Biochemist: The target is a PilT protein-like protein from Mesorhizobium: MSEGPNLLLDTCAMIFVANDSPIDPRASREISEAAYDGRLYLSPMSAWEIGIGVAKGRLNLPLAPLDFVDRFIERMSAKLSAVSPAILIASSNLPGPPHGDPMDRILMASARALDMVLVTRDEPILRYGRNGHLRTLAC

The starting antibody Fv, numbered sequentially along each chain, is: VH: QVQLVQSGAEVKKPGASVKVSCKAFGYSFTNHNIHWVRQAPGQGLEWVGWIEPFTGDTNYAQKFQGRVTMTRDTSISTAYMELSRLRSDDTAVYYCARFKAQINAFDIWGQGTMVTVSS VL: DIQMTQSPSSVSASVGDRVTIACRASESINTHLNWYQQRPGKAPQLLIYAASNLFSGVPSRFSGSGSGTDFTLTINSLQPEDFATYYCQQVYPLPFTFGGGTKLEIK

This is the structural model for those sequences.
């Protein structure tokens, strides 16, 4: 019927893809297909996480944070998902409830509101996906 | 336009299995989870489980664990629920329903499939 | 599991009446509460989502309110087509659970 769902990468998934790090083969195939089809998304909040990770010395990149994000978007033909006031407010009242920090909740709320599959390795997010409120793809 | 169409009524003996189909029309099948809900005659609604059509992941209510299997065929936009080792108290109308995460609700329901289990 | 208690289990009313149906959750579900209408022999249909939001195409005589554990569905000026069974549903944690239903009958 259609070309498959839109995929939203969490920050760690984005970094694994950018660094060509090993990920689950099914996730690798689906990410590649989504990129080719123009269905691959990032959240602006991942740019924030990358920036703070570098600033705090927790993340070491070969490029400045903004250049890293821009290069990833260009290389993967990725799109930025909206982060609206509605999504931000929804993140504070997710059903379940989920376990996770505010950034994870914003990503979860984004995926729910925009009909996307959240690609992640984070076990708390994957566990939340099992309650049926969020579609996930383990990587 | 948007609808879920289920397979027809079934009459089964205790111990048998039944497989109900649910075909999606008018929307992208892999964009939304499909839930199964049943209703015994004259009774309320009982959640059975869900399937995520993109990954094939499932979650079943504890009551049905070990007896229910949910599958899908994305090439024909169809979800399936198979219930095994049937007993008389499995007699019910079985509904599939689309879960729309944007509104956190079942916005489209199939017409229901009556499954009758009798000796 | 979260228990959903509806009251009353049945109500008789006349066309033009105002009817209120209550739904109580055994623990807080914030606003994650839906209302469905089921006509005899038919599948349920969504009326209200997130406690108070009217689903597309549902007449404005229906309204929902509440949060936490106590919720109400109100039907203003009943019409002949409103005589059906109404179910609340929590969609906070799994398993999703329904109230026992409220049958609305013509007086």
């Amino acid at each position: 019927m259609s070309e498959g769902p839109n995929l939203l990468l969490d920050t760690c998934a984005m970094i694994f893809v950018a660094n060509d790090s090993p990920i689950d083969p099914r996730a690798s195939r689906e990410i590649s297909e989504a990129a080719y089809d123009g269905r691959l998304y990032l959240s602006p909040m991942s740019a924030w996480e990358i920036g703070i990770g570098v600033a705090k010395g927790r993340l070491n990149l070969p490029l400045a944070p903004l250049d890293f994000v821009d290069r990833f978007i260009e290389r993967m033909s990725a799109k930025l998902s909206a982060v609206s006031p509605a999504i931000l407010i929804a993140s504070s009242n997710l059903p379940g409830p989920p376990h996770g920090d505010p950034m994870d909740r914003i990503l979860m709320a984004s995926a729910r509101a925009l009909d996307m599959v959240l690609v992640t390795r984070d076990e708390p997010i994957l566990r939340y996906g099992r309650n049926g409120h969020l579609r996930t793809l383990a990587c | 336009q948007v609808q879920l169409v289920q397979s027809g009524a079934e009459v089964k003996k205790p111990g048998a299995s039944v497989k109900v189909s649910c075909k999606a029309f008018g929307y992208s099948f892999t964009n939304h989870n499909i839930h199964w809900v049943r209703q015994a005659p004259g009774q309320g609604l009982e959640w059975v489980g869900w399937i995520e059509p993109f990954t094939g992941d499932t979650n079943y209510a504890q009551k049905f664990q070990g007896r229910v299997t949910m599958t899908r065929d994305t090439s024909i936009s169809t979800a399936y629920m198979e219930l095994s080792r049937l007993r008389s108290d499995d007699t019910a109308v079985y509904y599939c329903a689309r879960f729309k995460a944007q509104i956190n609700a079942f916005d489209i329901w199939g017409q229901g499939t009556m499954v009758t289990v009798s000796s | 599991d979260i228990q959903m208690t509806q009251s009353p289990s049945s109500v008789s009313a006349s066309v033009g009446d105002r009817v209120t149906i209550a739904c109580r959750a055994s623990e807080s579900i914030n606003t994650h509460l839906n209302w469905y209408q089921q006509r005899p022999g038919k599948a349920p249909q969504l009326l209200i989502y997130a406690a108070s939001n009217l689903f597309s195409g549902v007449p404005s005589r229906f309204s929902g309110s509440g949060s936490g554990t106590d919720f109400t569905l109100t039907i203003n000026s009943l019409q002949p087509e409103d005589f059906a069974t109404y179910y609340c549903q929590q969609v906070y944690p799994l398993p999703f659970t329904f109230g026992g239903g409220t049958k609305l009958e013509i007086k």

Structural biologist: All structures and binding outcomes here come from computed models of the complex, not from measurements.

Biochemist: Is the heavy p.Phe54Trp variant, in CDR-H2, worth pursuing for binding?

Structural biologist: No, it is predicted to bind far worse. Heavy Phe54 rests against target Pro5, Leu7, Glu30 and Val117, and its backbone hydrogen-bonds to target Arg26. With tryptophan, the antibody cannot be placed reliably. The larger ring may not fit this mostly nonpolar patch. The start remains the parent sequence.

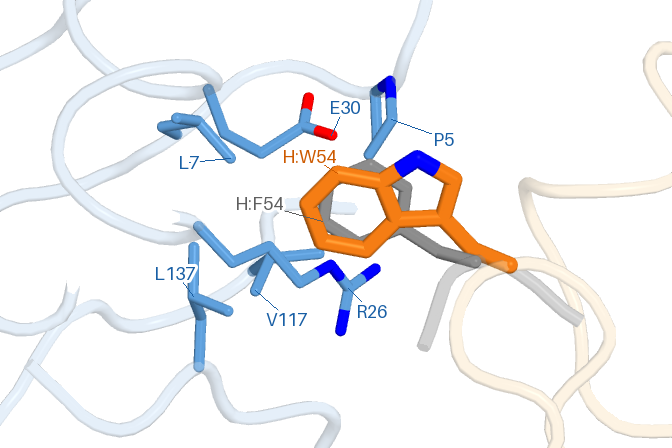
Heavy p.Phe54Trp, with the old side chain gray, the new one orange, and target residues including Pro5, Leu7, Glu30 and Val117 blue. Throughout, dashed lines are the polar contacts of just the one model drawn; the discussion ignores those that don't recur across predictions.

Biochemist: Does light p.Asn30Leu, in CDR-L1, weaken binding?

Structural biologist: No, predicted binding looks unaffected. The asparagine hydrogen-bonds to target Asn93, whereas leucine only grazes it, so that bond seems dispensable. The parent sequence keeps asparagine.

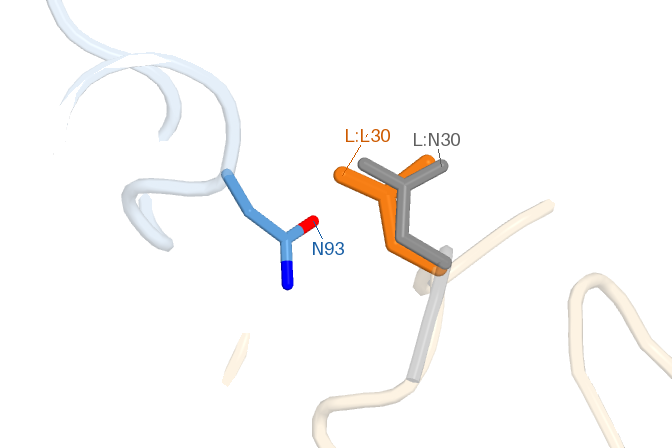
Light p.Asn30Leu beside target Asn93.

Biochemist: Does heavy p.Asn33Phe, in CDR-H1, sacrifice binding strength?

Structural biologist: No, predicted strength improves greatly. Asparagine hydrogen-bonds to the backbone of target Gly132, while phenylalanine lies across target Gly132, Leu134 and Arg135, where a loop runs into a strand. Covering that surface with a broad nonpolar ring is probably worth more than the hydrogen bond. This design becomes the parent sequence.

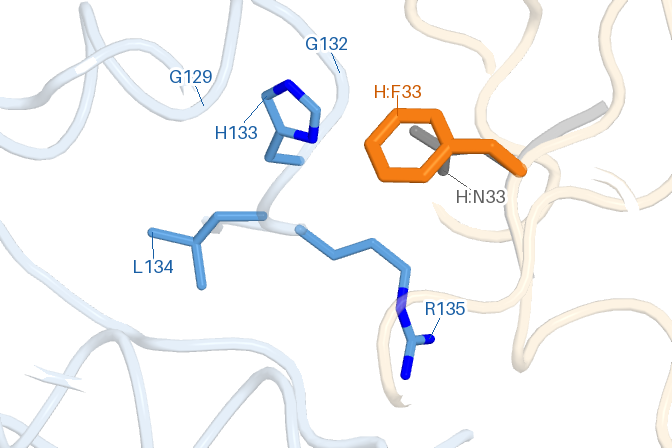
Heavy p.Asn33Phe with target Gly132, Leu134 and Arg135.

Biochemist: Is light p.Tyr92Ile, in CDR-L3, worth pursuing?

Structural biologist: No, its modelled binding is far worse, so tyrosine stays. Tyrosine lies along the target's Pro95, Gly96 and Pro97 loop, and its backbone hydrogen-bonds to target Gly96 and His133. Isoleucine still touches Gly96 and bonds to His133, but loses the prolines and the Gly96 bond. Heavy Ala101 also stops nestling against target Arg112. A side chain branched so near the backbone may sit awkwardly on this loop.

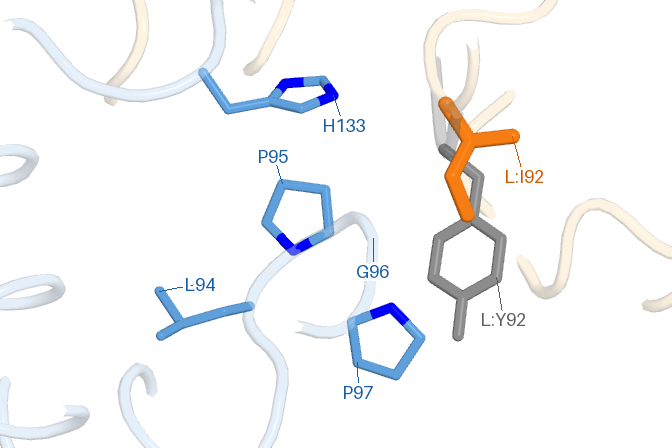
Light p.Tyr92Ile with target Pro95, Gly96, Pro97 and His133.

Biochemist: Does light p.Phe96Val, also in CDR-L3, weaken binding?

Structural biologist: No, binding looks about the same in the prediction. Valine gives up the ring's contact with target His133 and finds no lasting partner. However, light Val91 now leans on His133, while light Tyr92 touches target Tyr128 and hydrogen-bonds to target Asn131, which may compensate. The replacement is not carried forward.

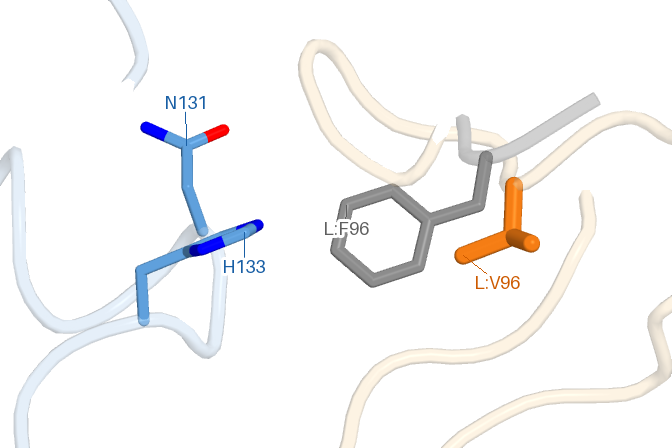
Light p.Phe96Val near target Asn131 and His133.

Biochemist: Does heavy p.Phe54Val sacrifice binding strength?

Structural biologist: Yes, a great deal of predicted strength is lost, and phenylalanine stays. Its fit against target Pro5, Leu7, Glu30 and Val117 gives way to a complex too uncertain to read contacts from. Since smaller valine and larger tryptophan both fare badly, this patch seems to need a particular size and shape as well as hydrophobicity.

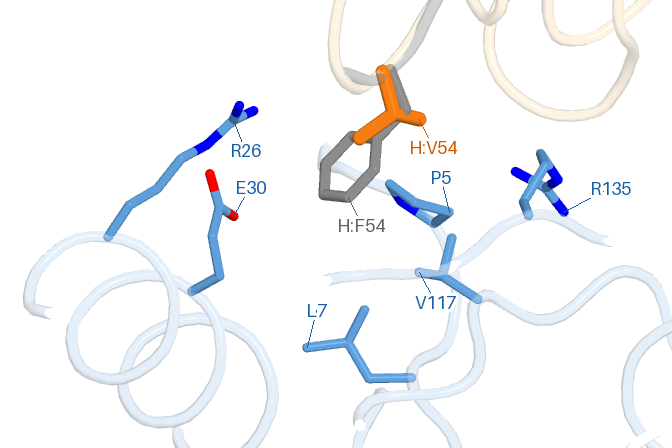
Heavy p.Phe54Val laid onto the parent sequence's pose, with target Pro5, Leu7, Glu30 and Val117.

Biochemist: Is the heavy p.Phe33Arg variant worth pursuing for binding?

Structural biologist: No, it is expected to bind far worse. Arginine hydrogen-bonds to the backbone of target Gly129 and Leu134, but loses the ring's close fit over target Gly132, Leu134 and Arg135. Those bonds probably cannot repay the lost packing and the cost of taking a charge out of water. The parent sequence stands.

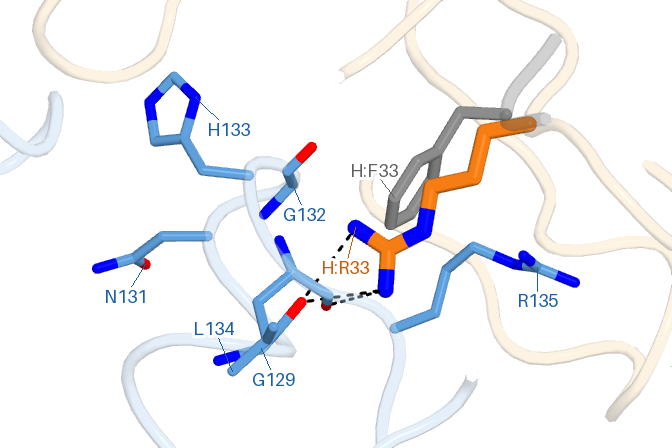
Heavy p.Phe33Arg with target Gly129, Gly132, Leu134 and Arg135.

Biochemist: Does heavy p.Phe99Ile, in CDR-H3, weaken binding?

Structural biologist: Yes, the prediction is that it does, severely. Phenylalanine sits against target His133, and with isoleucine no dependable binding arrangement emerges. A flat ring may suit the histidine or support the shape of CDR-H3, but the contacts cannot settle that. Phenylalanine is retained.

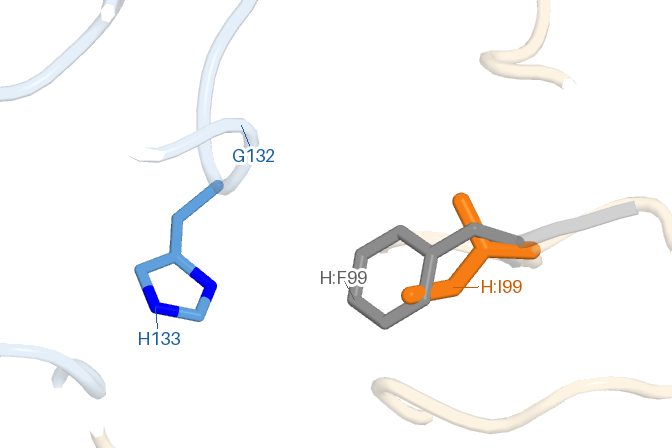
Heavy p.Phe99Ile near target Gly132 and His133.

Biochemist: Does heavy p.Ala101Leu, in the same loop, sacrifice binding strength?

Structural biologist: No, computed strength improves. Alanine touches Arg112, in a target helix, and hydrogen-bonds to it through its own backbone. Leucine preserves this and also reaches target His133 and Leu134, apparently filling space that a methyl group leaves open. It joins heavy Phe33 in the parent sequence.

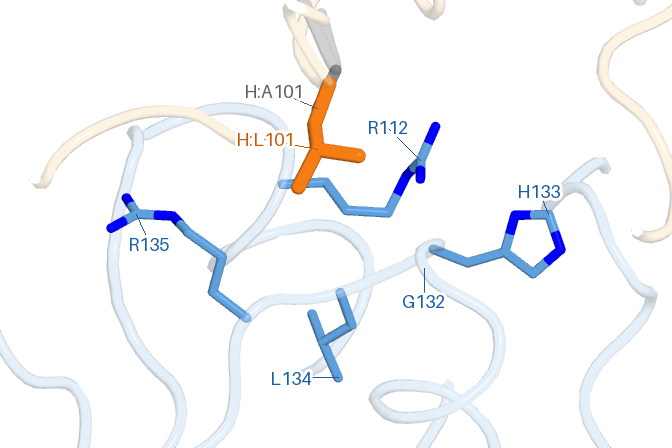
Heavy p.Ala101Leu with target Arg112, His133 and Leu134.

Biochemist: Is light p.Tyr92Asp worth pursuing?

Structural biologist: Not for binding, which is predicted to be about unchanged, so tyrosine stays. Aspartate loses target Pro95 and Pro97, but touches target Gly96, hydrogen-bonds to its backbone and keeps the bond to target His133. Elsewhere, heavy Trp50 parts from target Asn131, and hydrogen bonds from heavy Asn104 to target Arg112 and light Asn30 to target Asn93 disappear. Set beside isoleucine, this suggests that bonding to Gly96 matters more than covering the prolines.

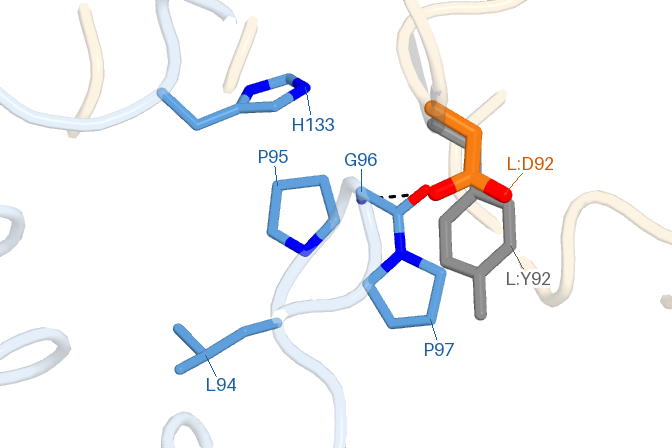
Light p.Tyr92Asp with target Pro95, Gly96, Pro97 and His133.

Biochemist: Does heavy p.Phe33Gln weaken binding?

Structural biologist: Yes, in the model it does. Glutamine touches target Gly132 and bonds to its backbone, but lacks the ring's contact with target Leu134 and Arg135. Heavy Leu101 also shifts its packing from target Arg112 to Arg135. Again a polar side chain seems a poor substitute for the ring, which is kept.

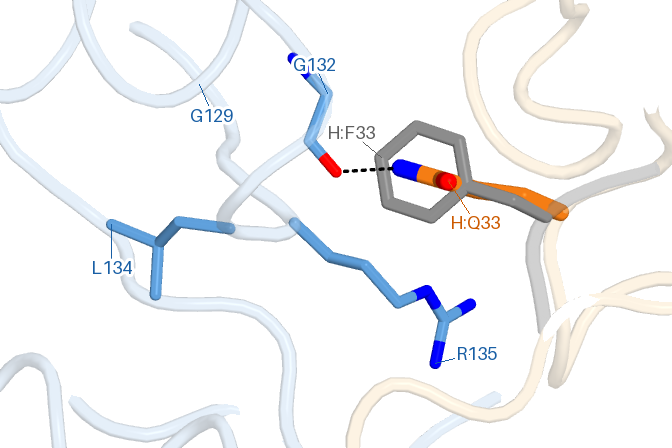
Heavy p.Phe33Gln with target Gly132, Leu134 and Arg135.

Biochemist: Does light p.Pro93Glu, in CDR-L3, sacrifice binding strength?

Structural biologist: No, strength is predicted to improve. Proline and glutamate both only brush target Gly96 and His133, and heavy Trp50 loses its contact with target Asn131, so the contacts do not explain the gain. The replacement enters the parent sequence.

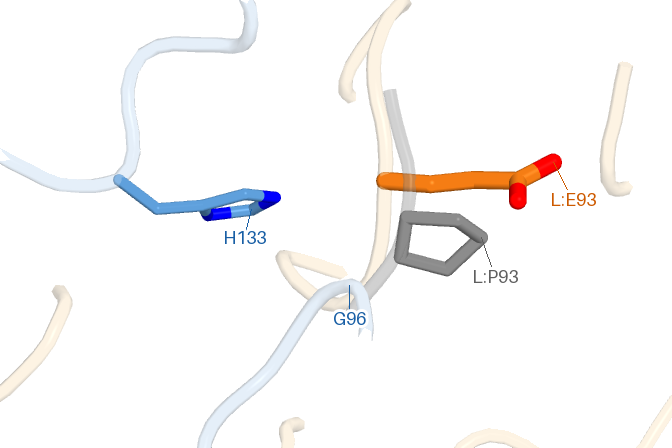
Light p.Pro93Glu near target Gly96 and His133.

Biochemist: Is the heavy p.Leu101Gln variant worth pursuing for binding?

Structural biologist: No, it is modelled as binding worse. Glutamine still lies against target Arg112 and Leu134, and hydrogen-bonds to the backbone of target Ala111, Met116 and Arg135. But leucine's contact with target His133 and its backbone bond to Arg112 go, as does the salt bridge from heavy Glu52 to Arg135. Heavy Asn104 switches its hydrogen bond from Arg112 to His133, and light Asn30 settles against target Asn93. The new bonds apparently do not offset the losses, so leucine stays.

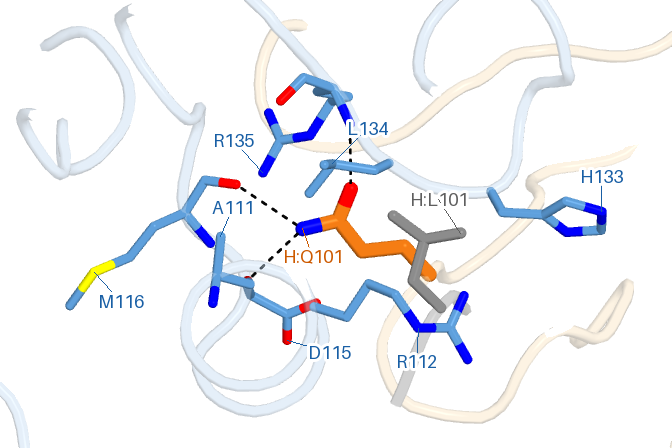
Heavy p.Leu101Gln with target Ala111, Arg112, Met116, His133, Leu134 and Arg135.

Biochemist: Does heavy p.Gln102Tyr, in CDR-H3, weaken binding?

Structural biologist: No, computed binding looks unaffected. Either side chain rests on Ala113 in a target helix, and the ring finds no additional partner. The parent sequence keeps glutamine.

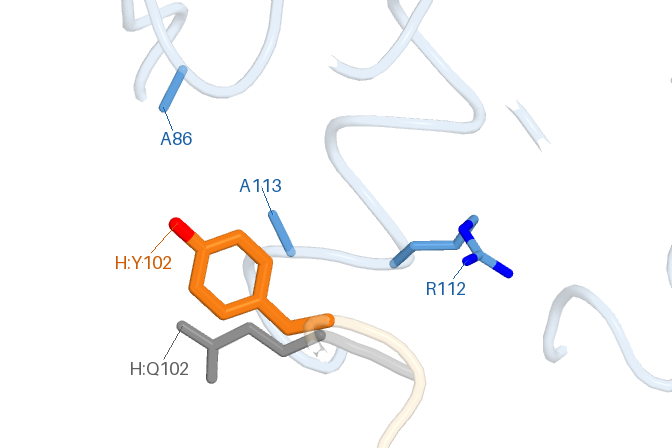
Heavy p.Gln102Tyr with target Ala86, Arg112 and Ala113.

Biochemist: Does light p.Glu93Ser sacrifice binding strength?

Structural biologist: No, predicted strength is preserved, though glutamate stays in the parent sequence. Serine, like glutamate, only skims target Gly96 and His133. The negative charge therefore seems unnecessary, and the earlier gain may come from removing proline's constraint on the backbone.

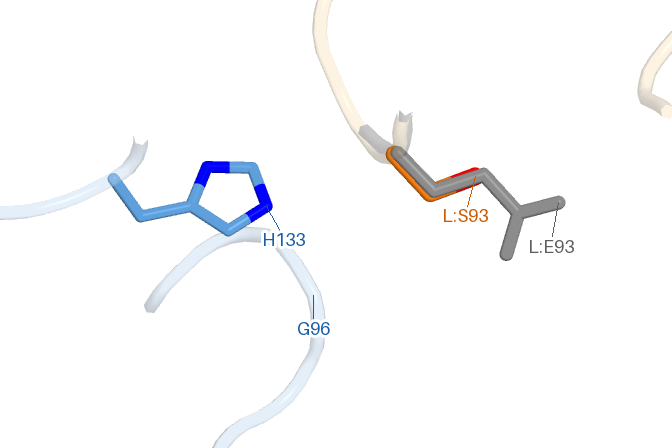
Light p.Glu93Ser near target Gly96 and His133.

Biochemist: With heavy Leu101 and light Glu93 now present, is heavy p.Phe33Arg worth pursuing?

Structural biologist: No, it is again predicted to bind far worse. Arginine trades the ring's coverage of target Gly132, Leu134 and Arg135 for bonds to the backbone of target Gly129 and Leu134. Heavy Leu101 also loses its packing and backbone bond with target Arg112 and meets Arg135 instead, while heavy Glu52 no longer lies against Arg135. The preference for phenylalanine holds in both backgrounds, and it stays.

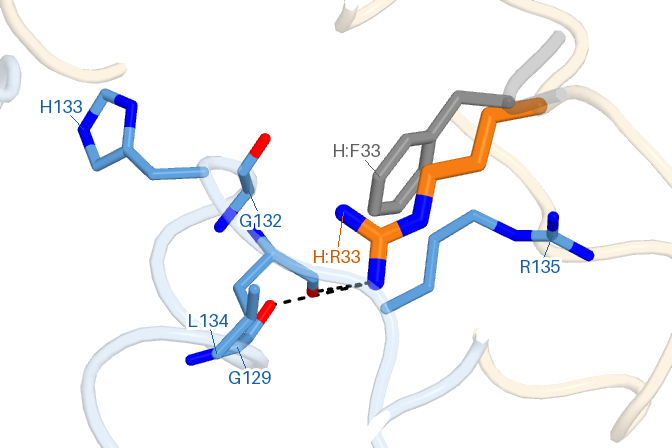
Heavy p.Phe33Arg with target Gly129, Gly132, His133, Leu134 and Arg135.

Biochemist: Which design ranks best overall?

Structural biologist: The one combining heavy p.Asn33Phe, heavy p.Ala101Leu and light p.Pro93Glu. It is predicted to bind far better than the start, and its interface is modelled with confidence.

Its sequence is: VH: QVQLVQSGAEVKKPGASVKVSCKAFGYSFTNHFIHWVRQAPGQGLEWVGWIEPFTGDTNYAQKFQGRVTMTRDTSISTAYMELSRLRSDDTAVYYCARFKLQINAFDIWGQGTMVTVSS VL: DIQMTQSPSSVSASVGDRVTIACRASESINTHLNWYQQRPGKAPQLLIYAASNLFSGVPSRFSGSGSGTDFTLTINSLQPEDFATYYCQQVYELPFTFGGGTKLEIK

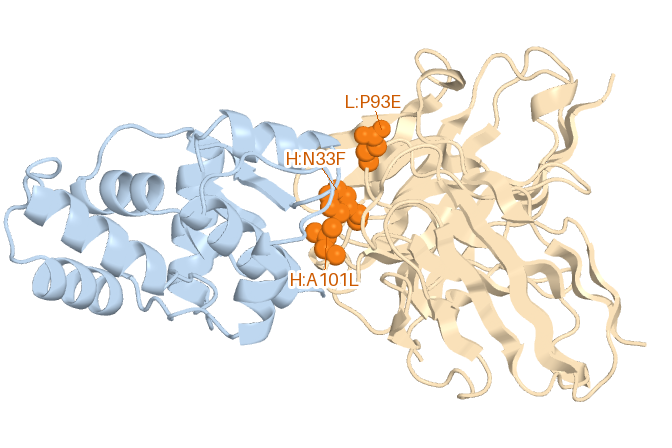
The whole final complex, with the target pale blue, the antibody pale orange and the side chains that differ from the start as orange spheres.

Biochemist: What does this target want from a binder?

Structural biologist: The predictions favor well-fitted nonpolar side chains around target residues Gly132 to Arg135: phenylalanine at heavy 33, and leucine at heavy 101, which also meets target Arg112. They favor phenylalanine at heavy 54 for the patch around target Leu7 and Val117. They favor it at heavy 99 too, although its contact with target His133 is not evident in the best design, so its role may be structural.

At light 92, tyrosine or aspartate serves, probably because both hydrogen-bond to target Gly96. At light 93, glutamate or serine is preferable to proline. Light 30, light 96 and heavy 102 each tolerate the replacement examined, without gain.

The predictions argue against arginine, glutamine or asparagine at heavy 33, glutamine at heavy 101, tryptophan or valine at heavy 54, and isoleucine at heavy 99 or light 92. At heavy 33 and 101 in particular, they favor close nonpolar packing over added hydrogen bonds to the target's backbone.